The target is copper resistance protein CopC from Thermaceae, with the sequence: MRWYVGLLLLVAPVFAHAEYRSSTPPANATLRTMPRSVTINFSEAVEVRLSSFKVYPLETPPAALGNFTQLRRLARSLVQQVLPLRNDTTRRVDAGVSTTARTSKSVTVLLKPGLQPGAYVVMWKNLGVDGHTETDFFVFVYKPS

The starting design is a 94-residue minibinder, with the sequence: FKEFVKEVKDSVLEILDKDPDFSVGQEELFEFLKKVLKFEGLKSDDSVLKDVAVASKQWHFVKELGLDPKLEKELKKNMNEAFERFLKSLKKNN

Backbone model:
Amino acid sequence: MRWYVGLLLLVAPVFAHAEYRSSTPPANATLRTMPRSVTINFSEAVEVRLSSFKVYPLETPPAALGNFTQLRRLARSLVQQVLPLRNDTTRRVDAGVSTTARTSKSVTVLLKPGLQPGAYVVMWKNLGVDGHTETDFFVFVYKPS
Amino acid sequence: FKEFVKEVKDSVLEILDKDPDFSVGQEELFEFLKKVLKFEGLKSDDSVLKDVAVASKQWHFVKELGLDPKLEKELKKNMNEAFERFLKSLKKNN
């Protein structure tokens, strides 16, 4: 007897999402030095421990490394494939979230050492403090001189 | 009140299960709970209703991610405790 569900239809919700605002490294950056961590700044605070953050290497044709439009297209496909995966620790290159606050607008994700030159995708599914969710990503390239 | 709280819990979880885009947040659930109580002529503390909304959404989100069974279990316990406080609030206020 779940007639109460119909009462939801009378609610006029106002949605605010924890959207990507900025990051370090910036989205679409080419770096000569691999950072030890990445930081993502959101428009609203997220539940840090409840949210999912991953960093993956992005396999690319060599010609794509100079074309961030193509890199983002490849990254979107990868995110759809790997963001929901369990037990992917050996495929990911992130080493955990170092942000200790329960909620924060800023989340720092550690990277594994010894990463090779190439493209990388930082991806997440976050739970905003208002209970709304957002899935997004950005790409950066590590190209030592 | 036990049976009523069970029906409310089932309804909250049904709302969340039928929301594949995660468009329902804590405020929407809180307003839903307030409308159910108004329809039944019952009173409860707003803070208790907010706790139910938050705990239910958090558990459901982590359950749907399926990435952390230990956290999922912890959040299910929190949700069950929030519904117990809801039951107590109903008894106190009605």

The site has two main parts. The target's largely hydrophobic N-terminal helix, including Y4, V5, L7 and L8, lies against binder helices 1 and 2. A second surface, formed by target R49, L50, R86 and the strands and loop from K125 to T133, meets binder helices 3 and 4, the start of helix 2 and nearby loops. All structures and binding effects described here are predictions, and none has been measured.

Each trial edits the reference, which is the best design so far, and is compared with it.

## Trial 1: E28S

With E28S, the design is about as likely to bind as the start, by the model, and the edit is set aside. Binder E28, in helix 2, hydrogen-bonds to target H132 and rests against P13. Serine loses the bond and only grazes target L8 and V11 to V14, which suggests that the glutamate's contacts are dispensable.

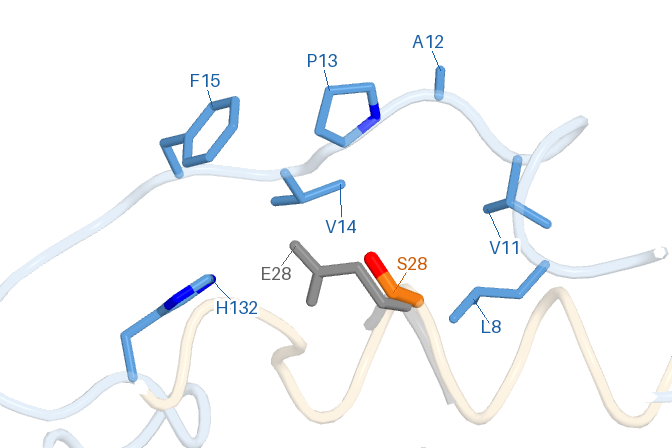
E28S near target V11, P13 and H132, with the old side chain in gray, the new one in orange and target residues in blue. Only one of the repeated predictions is pictured each time, with dashes for its possible hydrogen bonds; the text counts only contacts that most of the models share.

## Trial 2: Q26Y

Q26Y makes binding far more likely, by the model, and the variant becomes the reference. Early in helix 2, binder Q26 lies against target D130 and G131. Tyrosine keeps these contacts and the backbone-to-backbone hydrogen bond with D130, gives up a bond to the G131 backbone, and reaches target V129. Engaging more of this target loop may explain the gain.

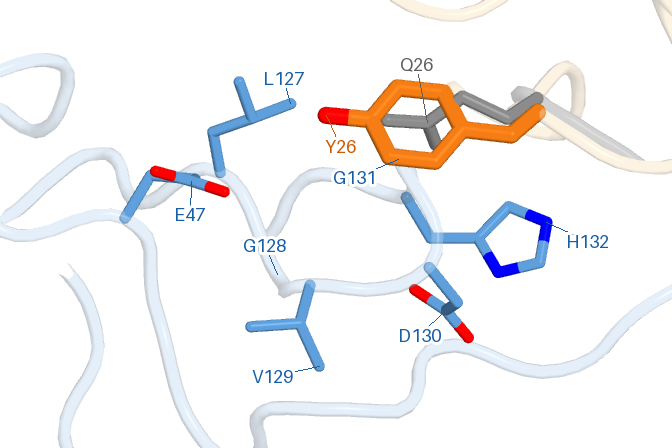
Q26Y beside target V129, D130 and G131.

## Trial 3: K35G, E40D, L65R, L71F

Together, K35G, E40D, L65R and L71F leave the design less likely to bind, by the model, and none is kept. In helix 2, binder G35 loses the lysine's contacts with target L7 and L10, and the shorter D40 no longer bonds to target Y4. Binder R65 trades contact with target K125 for a hydrogen bond to the L50 backbone, while binder F71 still meets target R49 and L50. Lost contacts or glycine's tendency to loosen helices could be responsible, but no edit is isolated.

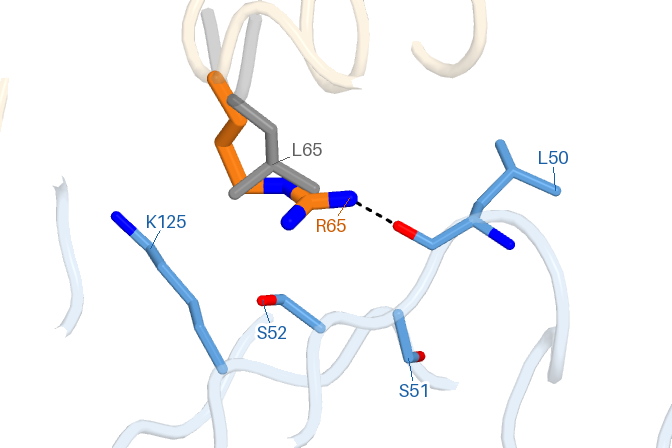
L65R with target L50, S52 and K125.

## Trial 4: F61V

The model finds F61V neither more nor less likely to bind, so the reference stands. From helix 3, binder F61 spans target K125, N126, L127 and T133. Valine retains only L127 and T133, and binder G66 and L67 lose their hold on target R86. A smaller hydrophobic side chain appears sufficient here.

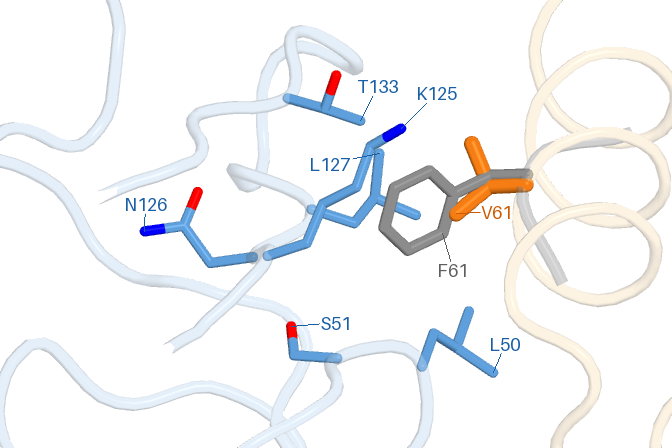
F61V facing target K125, N126, L127 and T133.

## Trial 5: F39I

F39I leaves the predicted likelihood of binding about the same and is not adopted in this trial. Binder F39, in helix 2, sits against target W3. Isoleucine keeps that contact and adds target L7, while binder F4 parts from target Y4. Either hydrophobic residue seems to suit this nonpolar helix.

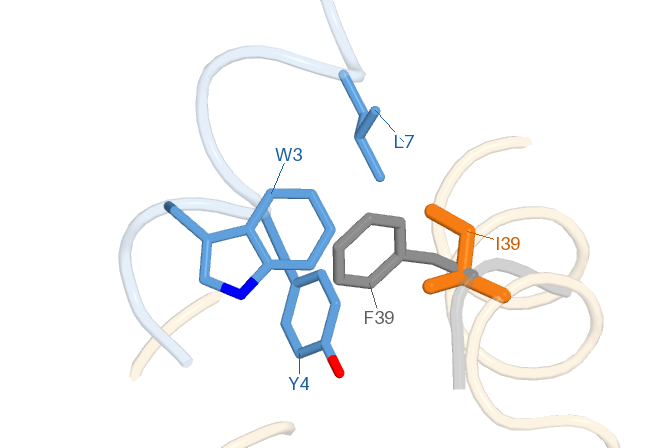
F39I against target W3, Y4 and L7.

## Trial 6: Q58R

By the model, Q58R is about as likely to bind as the reference, which is retained. Like the glutamine, the arginine in helix 3 contacts target L50, and it adds a salt bridge to target E47. It also approaches target R102, so repulsion between like charges may offset the new attraction.

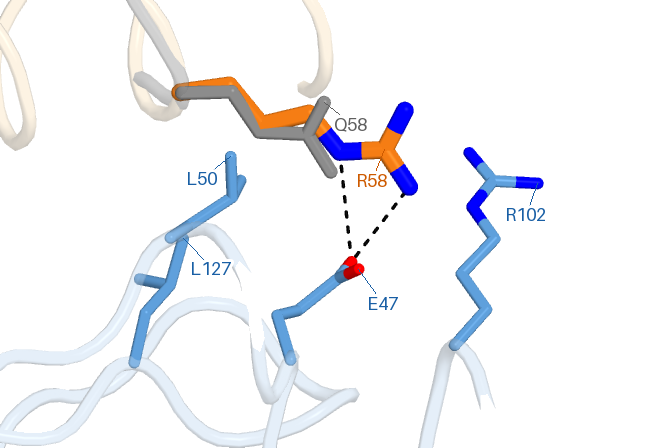
Q58R among target E47, L50 and R102.

## Trial 7: F4P, Y26F, F32Y, L67K

The combination of F4P, Y26F, F32Y and L67K is far less likely to bind, by the model, and is discarded. In the reference, binder F4 and F32 meet target Y4, binder Y26 covers target V129 to G131, and binder L67 meets target R86. The variant cannot be placed reliably, so its contacts are unknown. Proline may disturb helix 1, although the other edits could also contribute.

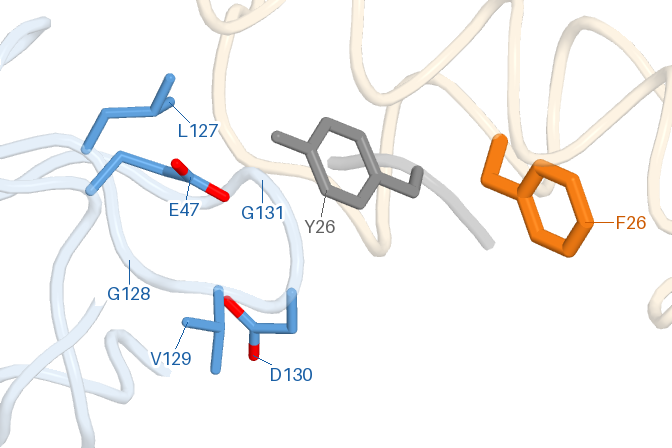
Y26F near target V129, D130 and G131, with the variant laid onto the reference's pose.

## Trial 8: N80D

N80D has no clear effect on the modelled likelihood of binding and is dropped. Neither asparagine nor aspartate at this helix 4 position makes lasting contact with the target, so the added charge presumably has little to act on.

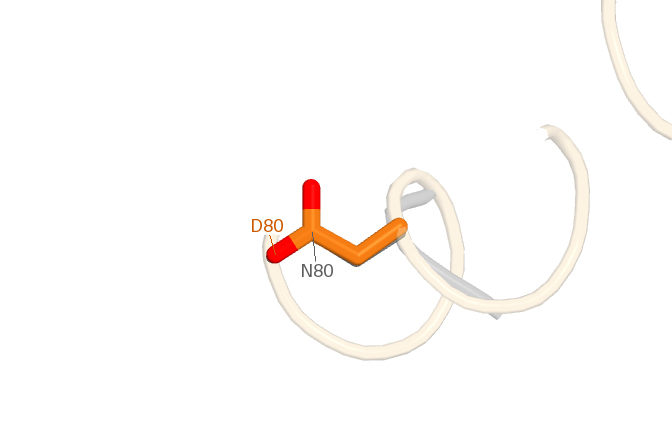
N80D, with no target residue close enough to be drawn.

## Trial 9: E7Q

After E7Q, predicted binding is about as likely as before, and the reference is unchanged. Binder E7, in helix 1, rests on target M1, whereas glutamine only brushes target Y4. Neither the charge nor the M1 contact seems essential.

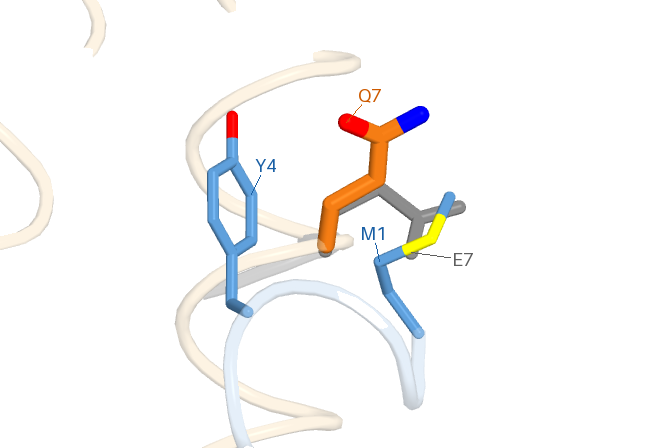
E7Q near target M1 and Y4.

## Trial 10: G66I

G66I makes the design far less likely to bind, by the model, so glycine stays. Binder G66 lies in the loop between helices 3 and 4, where its backbone hydrogen-bonds to target R86. With isoleucine, no dependable complex emerges. Since that bond disappears without penalty in trial 4, a likelier cause is that a bulky, beta-branched residue cannot fit the space or adopt the backbone shape available to glycine.

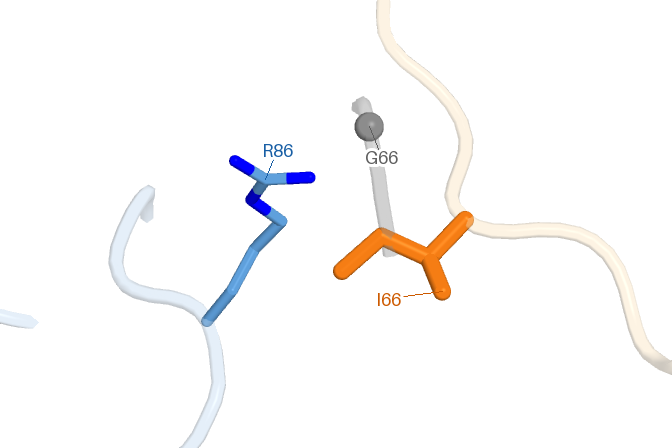
G66I beside target R86.

## Trial 11: K35H

The model rates K35H about equally likely to bind, and it is not carried forward. Binder K35, in helix 2, lies along target L7 and L10 and hydrogen-bonds to the L10 backbone. Histidine keeps only a faint contact with L7, suggesting that the lysine's interactions contribute little.

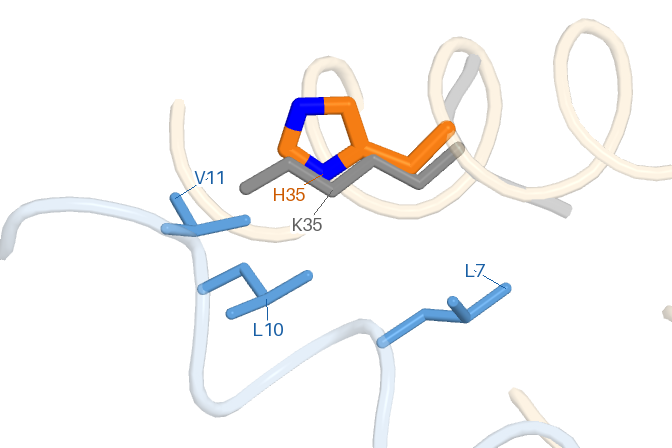
K35H with target L7, L10 and V11.

## Trial 12: G25Y, Y26R, F32W, L67N

With G25Y, Y26R, F32W and L67N, binding becomes far less likely, by the model, and the reference holds. Beforehand, binder G25 skims target D130 to H132, and binder Y26, F32 and L67 contact the target's D130 loop, Y4 and R86, respectively. The variant's position is too uncertain to assign contacts. Added bulk at binder positions 25 and 32 might crowd the interface, but the effects cannot be separated.

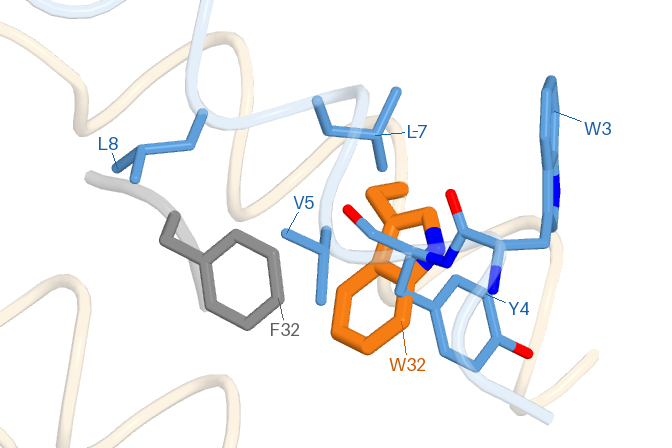
F32W near target Y4, L7 and L8, with the variant superimposed on the reference's pose.

## Trial 13: S23N

S23N is more likely to bind, by the model, and gives a new reference. Binder S23, in the loop before helix 2, makes only glancing contact with target V14 and H132. Asparagine hydrogen-bonds to target H17 and to both the side chain and backbone of T133, and settles against H132. Its own backbone also bonds to H132, but serine does that in several variants without benefit. The longer reach of the amide is therefore the more plausible explanation.

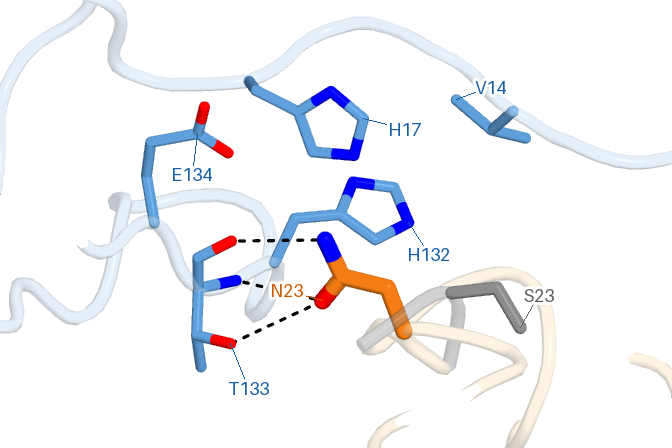
S23N among target H17, H132 and T133.

## Trial 14: F22G, Y26N, F39I, L67Q

Combining F22G, Y26N, F39I and L67Q makes the design more likely to bind, by the model, and all four edits enter the reference. Binder F22 has no stable target contact, whereas G22 forms a backbone-to-backbone hydrogen bond with target T133. Binder N26 keeps the main-chain bond to target D130 and replaces some of the ring's packing with hydrogen bonds to the V129 and D130 backbone.

Binder I39 meets target Y4 as well as W3. Where binder L67 rests on target R86, Q67 hydrogen-bonds to target S52 and the backbone of L83 and L85. Meanwhile, binder N23 loses some of its contacts. Pairing with exposed target backbone may account for the gain, though no single edit can be credited, and F39I alone is neutral in trial 5.

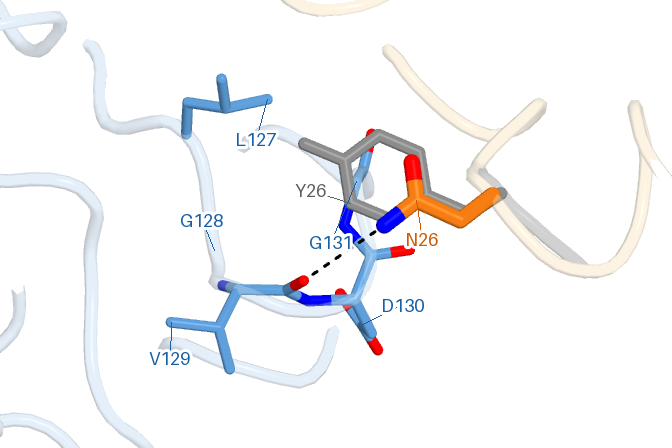
Y26N beside target V129, D130 and G131.

## Trial 15: D21N

For D21N, the modelled likelihood of binding is essentially unchanged, and aspartate stays. Binder D21, a loop residue, only just reaches target T133, and asparagine is similarly marginal to T133 and H17. Charge seems to matter little at this edge.

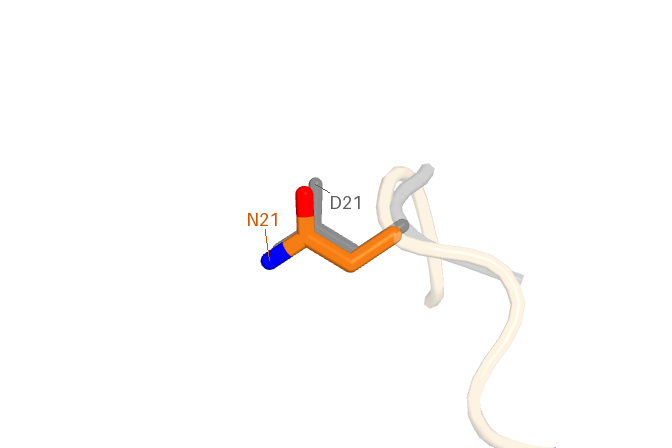
D21N, with no target residue near enough to appear.

## Trial 16: N23R, E28K, F61D, L75I

A variant carrying N23R, E28K, F61D and L75I is far less likely to bind, by the model, and is rejected. In the reference, binder N23 and E28 hydrogen-bond to target H132, binder F61 covers target K125 to L127 and T133, and binder L75 meets target L50. No trustworthy arrangement is found for the variant. Burying aspartate against target L127 could be costly where phenylalanine and valine both fit, but the accompanying edits leave this uncertain.

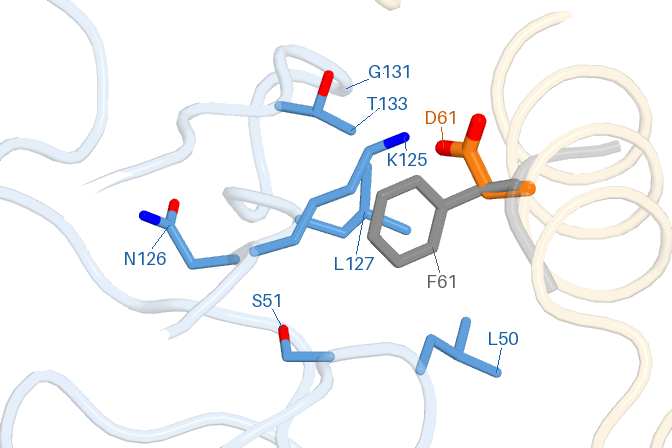
F61D facing target K125, N126, L127 and T133.

## Trial 17: F32Y

F32Y leaves the design about as likely to bind, by the model, and is not kept. Binder F32, in helix 2, contacts target Y4, while tyrosine contacts target V5 and L8 instead. The exchange appears even, which suggests that F32Y alone does not explain trial 7, although the background differs.

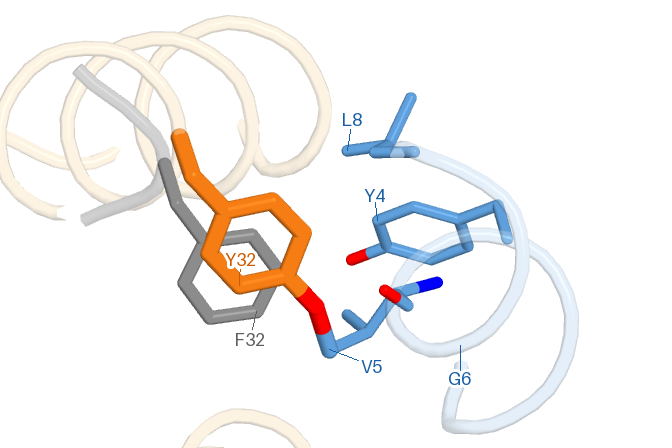
F32Y against target Y4, V5 and L8.

## Trial 18: K18L

With K18L, the model sees no real change in the likelihood of binding, and the reference remains. Binder K18, in helix 1, has no persistent target contact, and leucine scarcely reaches target V5, probably burying too little surface to matter.

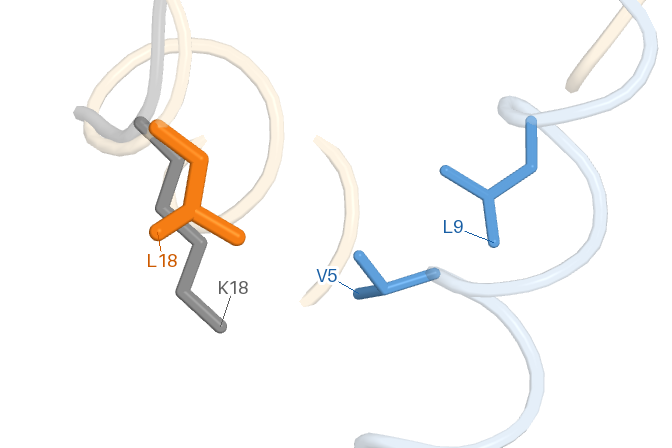
K18L near target V5 and L9.

## The final design and its interface

The best design overall is that of trial 14, with the sequence: FKEFVKEVKDSVLEILDKDPDGNVGNEELFEFLKKVLKIEGLKSDDSVLKDVAVASKQWHFVKELGQDPKLEKELKKNMNEAFERFLKSLKKNN

It differs from the start by F22G, S23N, Q26N, F39I and L67Q. By the model, it is far more likely to bind than the start, and its interface is predicted with confidence.

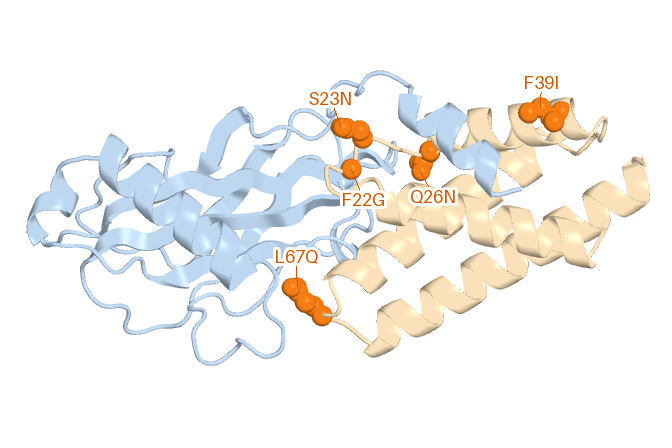
The whole final complex, with the target in pale blue, the binder in pale orange and side chains that differ from the start as orange spheres.

The predictions favor close engagement of target V129 to T133 by binder positions 22 to 26, a stretch edited in every improvement. Asparagine is preferred to serine at 23. At 26, tyrosine is favored over glutamine, and asparagine serves in the best combination, alongside glycine at 22 and a hydrogen-bonding glutamine at 67.

Hydrophobic side chains carry much of the remaining modelled interface. Binder F32, V36 and I39 cover target Y4, binder F61 lies over target L127, and binder V62, L71 and L75 surround target L50. Binder E40 adds a hydrogen bond to target Y4, and binder E74 a salt bridge to target R49. Tyrosine at 32 and valine at 61 are tolerated, while the single edits at 7, 18, 21, 28, 35, 58 and 80 offer no predicted gain.

The clearest thing to avoid is a bulky, branched replacement for binder G66. More tentatively, because the evidence comes from combined edits, the predictions disfavor proline or glycine in the contacting helices, added bulk at 25 and 32, and a charge at 61.